Substitutions in a minibinder against a bacterial response regulator receiver protein

The target is a bacterial response regulator receiver protein: MSTQPIKVVLIDDEEEFSSTLAERLTLRGYETQTAASGEAGLDLVSNQPFDIAILDLLMPGMSGLDTLRQIKSLTPELPVVLLTGHGSTREGMEGMRLGAFDYLMKPLDINELTKKILSAVKN

The starting design is a 78-residue minibinder: SGKSIEIVERWKKKYLKIKGKFSKKDQEKVERFFKRVESGEVSTSKEIIEAAMGLILGLSSRFARRFIRKMLKELKAQ

The predicted pose of the binder on its target:
Amino acid sequence: MSTQPIKVVLIDDEEEFSSTLAERLTLRGYETQTAASGEAGLDLVSNQPFDIAILDLLMPGMSGLDTLRQIKSLTPELPVVLLTGHGSTREGMEGMRLGAFDYLMKPLDINELTKKILSAVKN
Amino acid sequence: SGKSIEIVERWKKKYLKIKGKFSKKDQEKVERFFKRVESGEVSTSKEIIEAAMGLILGLSSRFARRFIRKMLKELKAQ
Repeated sequence: MSTQPIKVVLIDDEEEFSSTLAERLTLRGYETQTAASGEAGLDLVSNQPFDIAILDLLMPGMSGLDTLRQIKSLTPELPVVLLTGHGSTREGMEGMRLGAFDYLMKPLDINELTKKILSAVKN
Repeated sequence: SGKSIEIVERWKKKYLKIKGKFSKKDQEKVERFFKRVESGEVSTSKEIIEAAMGLILGLSSRFARRFIRKMLKELKAQ
């Protein structure tokens, strides 16, 4: 009867946010793994399949947009939903130009995120 | 549970000592959470934990998220 859980990679450097989000997604039936940097996220995506990536644009080090660019180069079919900061419409729009599926602003409403996840993997 | 409510009350006291470090919007969200627990709107351990997780995702600053995350860890350790 049941299908396999949607596999999510969450790429975000802030442990308190990312571990809480991953836990809450797990409670909703998603299979979630976290990466604390763009580099770690690319390693995960390169080594195992995911149904969707959730990518924070405001990470230090390797930028979120560079990470998005590399994800789309390595696995163009992987939908990416961006998380962006207050007032950062420009970064979200640039991400959409680079092939992101959609973006959401922090602070996050998990019901909005799950709607984006379902929309992205439905197709 | 009564122990979860006691933990939240202790963290409310801690919060009140440092609330000026929270933005006005984060203060409103945190205080709404405490009011929901005090009123009994969320009362079981599971309900309180779920509300605390929702609160963390709804906060604007890393400081505020870290503060509430510490409370959440204590709630889950009981």

The site on the target combines acidic residues (D13, E14, E16, E23), nonpolar residues (F17, L21, L27, P107, L108, I110), the hydroxyls of S19 and T20, and the basic R24 and K106. From the binder's third helix, M53, I56 and L57 pack around target T20, and L57 forms a backbone hydrogen bond with target L108. The fourth helix presents R62, R65, R66, R69 and K76 to the target's acidic residues.

All structures and binding outcomes here are computed predictions, not measurements. Each round is compared with the reference, the best design up to that point.

Round 1 introduces I56V, S60L and K76L, and predicted binding is far looser than for the reference. In the reference, I56 rests against target T20, S60 grazes target P107, and K76 forms a salt bridge with target E23. The variant has no reliable pose, so the loss cannot be traced to one substitution.

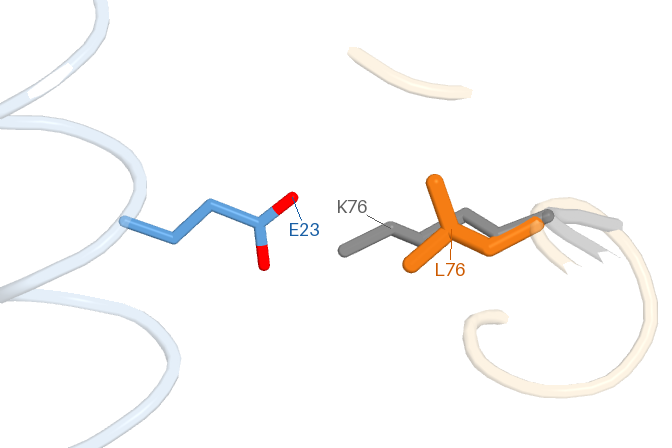
K76L near target E23, with the variant overlaid on the reference pose, the old side chain in gray, the new one in orange and the target residue in blue. Here and below, any dashes link polar atoms that lie close in one sampled model; some don't hold up in repeat predictions, and the text doesn't count them.

In round 2, the L59M, R62L and R69P substitutions are predicted to compromise affinity. They remove the salt bridges from R62 to target D13 and E14 and the hydrogen bond from R69 to target T20. Proline may also distort the fourth helix, although no dependable complex is available to inspect.

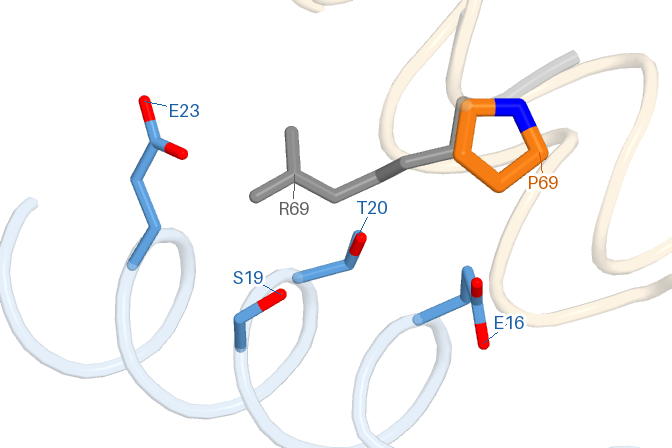
R69P overlaid on the reference pose, with target E16, S19, T20 and E23.

Round 3 tests E50M, L59K and K76I: a much worse binder by prediction. Binder E50 and L59 originally just brush target R24 and P107, respectively, while K76 pairs with target E23. Every substitution alters charge, but the variant's placement is uncertain and the cause unresolved.

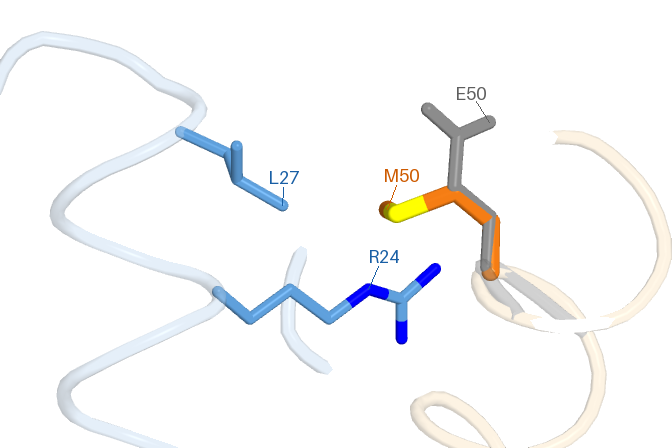
E50M overlaid on the reference pose, with target R24 and L27.

For round 4, consider R65N, R66K and K76H. Relative to the reference, computed affinity is sharply lowered. Binder R65 ordinarily lies against target F17 and pairs with target E14, while R66 and K76 pair with target E16 and E23. No credible pose emerges, but reduced positive charge opposite this acidic surface is a plausible cause.

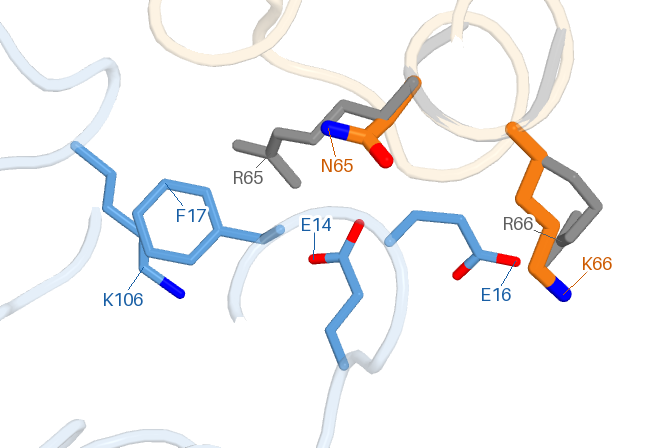
R65N and R66K overlaid on the reference pose, with target E14, E16, F17 and K106.

Round 5 makes R62H alone, and binding is expected to be looser. The variant cannot be placed with confidence. Histidine is shorter than arginine and mostly neutral, so it probably complements target D13 and E14 poorly.

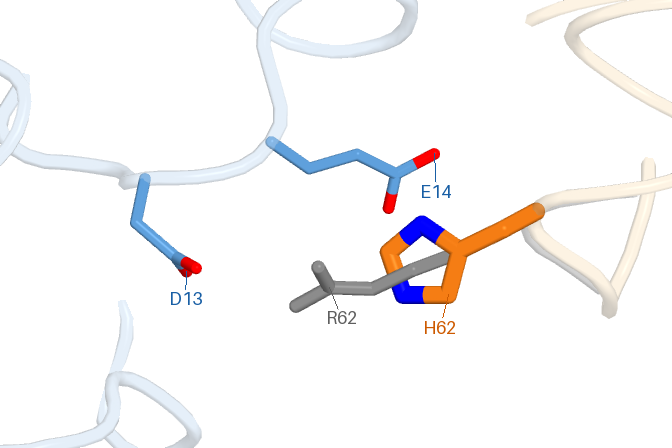
R62H beside target D13 and E14.

In round 6, the S60Q, R69E and K76N substitutions severely compromise predicted affinity. Binder R69, which contacts target E16 and T20, becomes an acid that the target's carboxylates may repel. The charge facing target E23 also disappears, and the side chain beside target P107 grows. These effects cannot be separated, and the pose is unreliable.

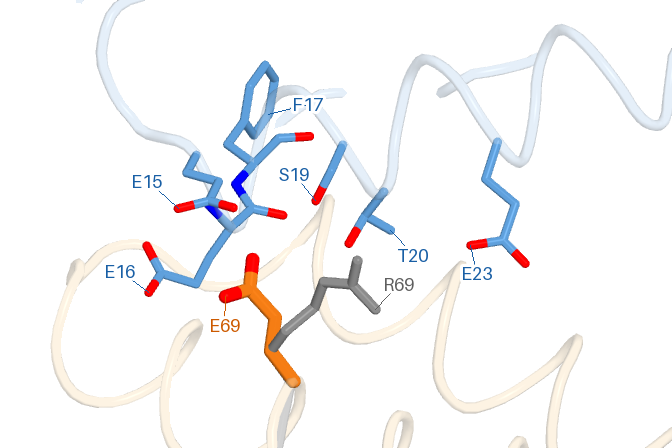
R69E overlaid on the reference pose, with target E15, E16, F17, S19, T20 and E23.

Round 7 tests G54D: a far better binder by prediction. Glycine scarcely reaches target R24, whereas aspartate packs against it and forms a salt bridge. As the only substitution, it accounts for the gain, probably by giving this basic residue a well-placed countercharge. The variant becomes the reference.

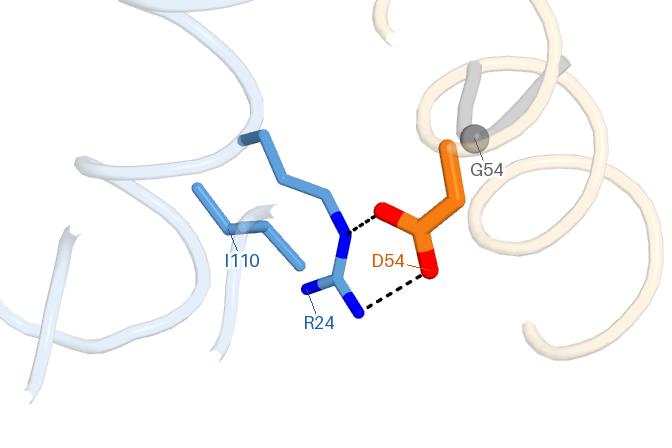
G54D beside target R24 and I110.

For round 8, consider M53S, L57I and R66Y. Modelled affinity falls far below that of the reference. Where M53 spans target T20, E23, R24 and L27, serine reaches only R24. Isoleucine at 57 exchanges target F17 and I110 for R24 and L108 and loses the backbone hydrogen bond. Y66 still touches target E16 but cannot form the salt bridge. A new hydrogen bond from binder R69 to target S19 apparently does not offset these losses.

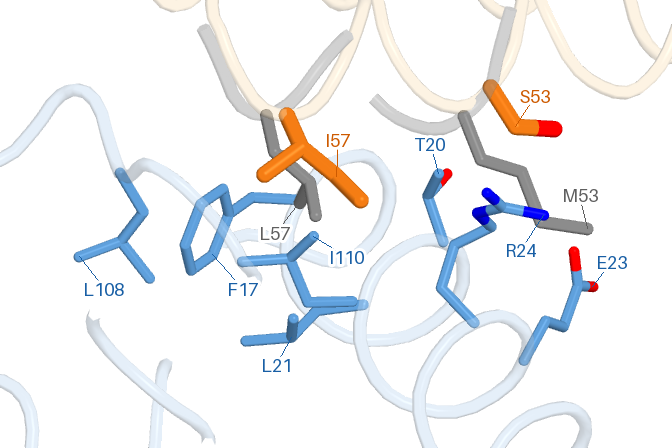
L57I and M53S among target F17, T20, L21, E23, R24, L108 and I110.

Round 9 introduces E9A, M53L and F67K, and predicted binding is tighter. L53 retains target T20, E23 and R24 but not L27, and binder R69 now packs against target S19. Binder positions 9 and 67 have no persistent target contact before or after. The contacts do not explain the gain, and all three substitutions carry forward.

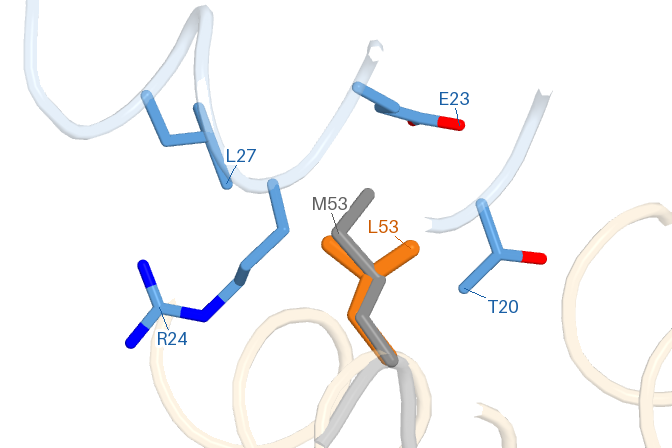
M53L with target T20, E23, R24 and L27.

In round 10, the R62K substitution is predicted to leave affinity about the same. Lysine still lies against target E14, but the salt bridges to target D13 and E14 disappear, as does the packing of binder R65 against E14. Set beside the histidine result, this suggests that positive charge matters more here than exact pairing. The reference keeps R62.

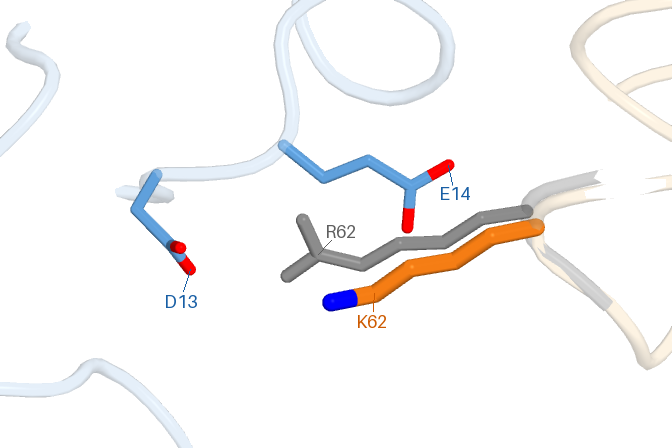
R62K beside target D13 and E14.

Round 11 tests I68L: essentially no change in computed binding. Neither of these similar nonpolar side chains engages the target consistently, and the substitution is not retained.

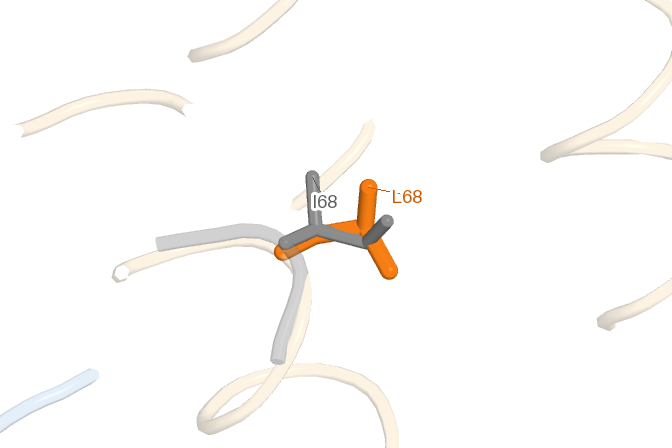
I68L, with no target residue close enough to draw.

For round 12, consider K25E, R32K and K35E. Predicted affinity is neither appreciably raised nor lowered. All three lie in the binder's second helix, without lasting target contacts, which probably explains why two charge reversals are tolerated. The reference stands.

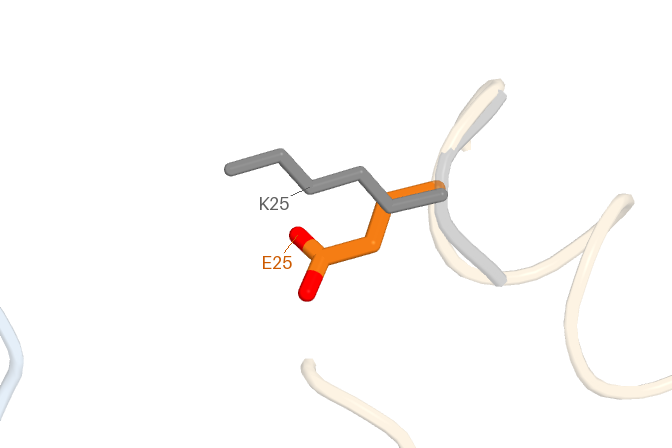
K25E, with no target residue near enough to appear.

Round 13 introduces D54E, G58L and L59R, and modelled binding is far looser. The acid paired with target R24 lengthens, leucine replaces a glycine that skims target P107 and L108, and a charge appears beside P107. Crowding against this target loop is possible, but no trustworthy pose confirms it.

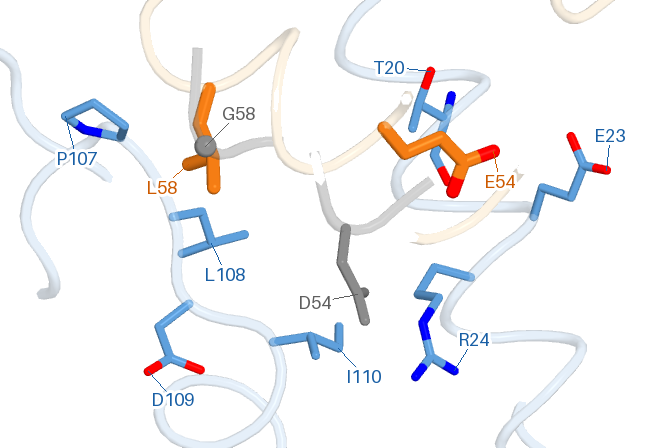
D54E and G58L overlaid on the reference pose, with target T20, E23, R24 and P107 through I110.

In round 14, the S60F, R62N and K76R substitutions greatly compromise expected affinity. F60 packs against target P107 and R76 preserves the bridge to target E23, but N62 disengages from target D13 and E14. Binder L53 also loses its packing with target T20, and R65 its packing with target E14 and F17. These losses seem to outweigh new contacts from binder E50 to target R24 and from binder R69 to target E16.

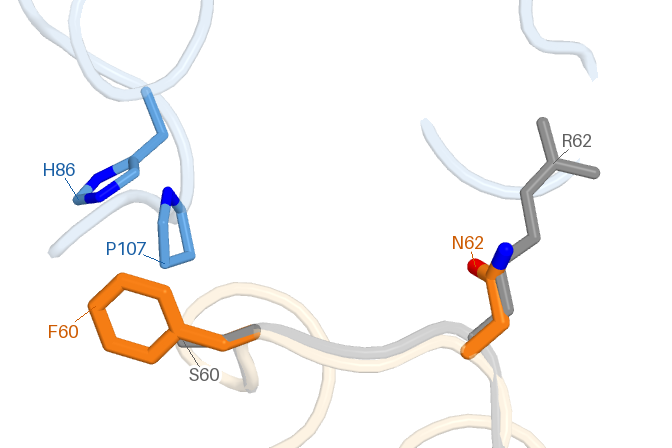
R62N and S60F with target H86 and P107, the earlier binder overlaid on the new pose.

Round 15 tests G58Y, R69N and L72K: a much worse binder by prediction. In the current reference, R69 packs against target E16, hydrogen-bonds to target S19 and T20, and pairs with target E23, a network that the short, neutral asparagine is unlikely to sustain. Tyrosine adds bulk near target P107, and lysine replaces a leucine that lightly touches target E23. With the pose uncertain, any of these could contribute.

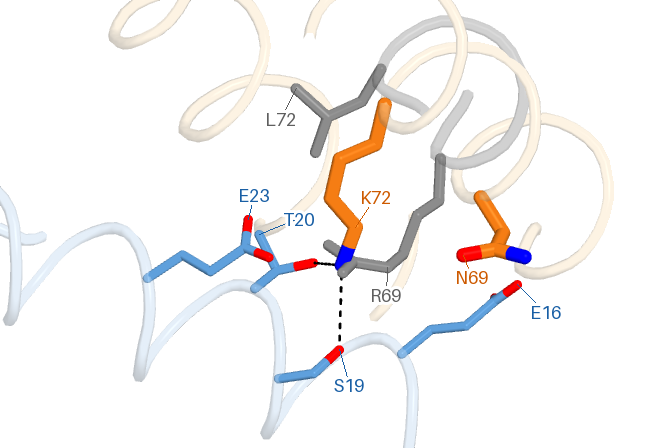
R69N and L72K with target E16, S19, T20 and E23.

For round 16, consider K25E, I68L and K76L. Relative to the reference, predicted affinity is raised. None of the new side chains contacts the target steadily, and the bridge from K76 to target E23 is lost. Binder E50 and R69 gain packing against target R24 and T20, respectively, while binder R65 approaches the like-charged target K106. The neutral rounds containing K25E and I68L point toward K76L, but it is not tested alone. Its bridge may be dispensable because R69 also pairs with target E23. All three substitutions carry forward.

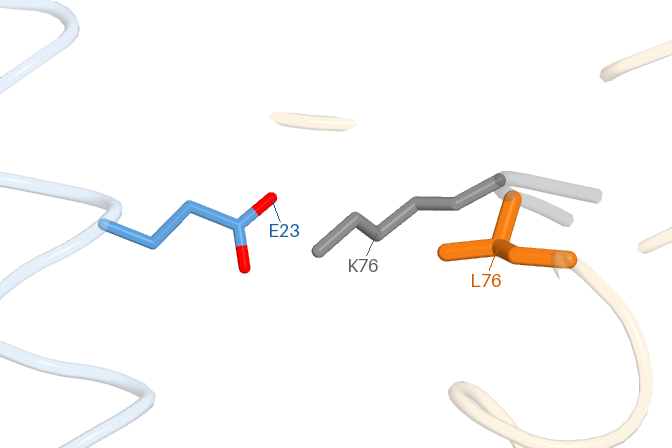
K76L near target E23.

Round 17 introduces L53F, D54G and R69M, and computed binding is far looser. The variant gives up the salt bridge to target R24 and the polar links to target S19, T20 and E23, and puts a larger ring where L53 meets the target helix. It has no reliable pose, though round 7 suggests that losing D54 contributes.

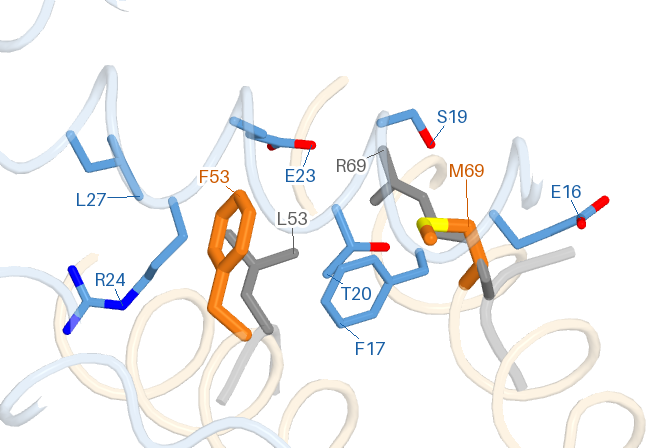
L53F and R69M overlaid on the reference pose, with target E16, F17, S19, T20, E23, R24 and L27.

The best design comes from round 16 and is predicted to bind far better than the start. It carries E9A, K25E, M53L, G54D, F67K, I68L and K76L: SGKSIEIVARWKKKYLKIKGKFSKEDQEKVERFFKRVESGEVSTSKEIIEAALDLILGLSSRFARRKLRKMLKELLAQ

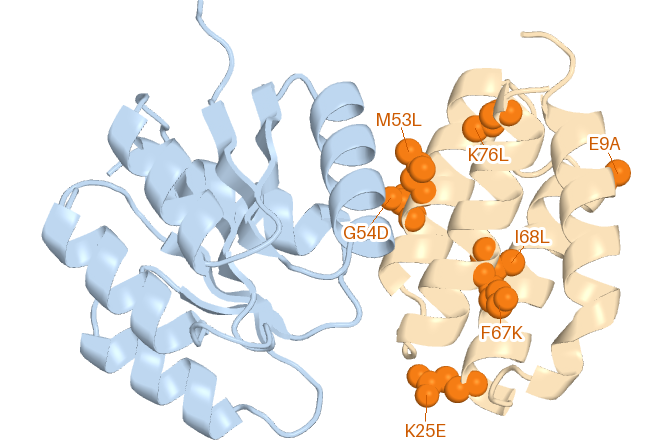
The final complex, with the target in pale blue, the binder in pale orange and the side chains that differ from the start as orange spheres.

Against this target, the predictions favor a nonpolar center flanked by complementary charges. Binder L53, I56 and L57 cover the target helix around T20, with L57 also reaching target F17 and L21 and bonding to the backbone of target L108. Aspartate at binder position 54, opposite target R24, is the best-supported single improvement. The target's acidic surface favors arginine or lysine at binder position 62, and the best design keeps arginines at 65, 66 and 69, although these are changed only in combinations. Position 76 need not be charged, and the second helix tolerates the charge reversals tried.

The predictions disfavor removing the positive charge at binder position 62. With less certainty, because the substitutions come in groups, they also disfavor neutral or acidic residues at 69, a neutral residue at 65, serine or phenylalanine at 53, isoleucine at 57, and bulkier or charged residues at 58 to 60 beside target P107.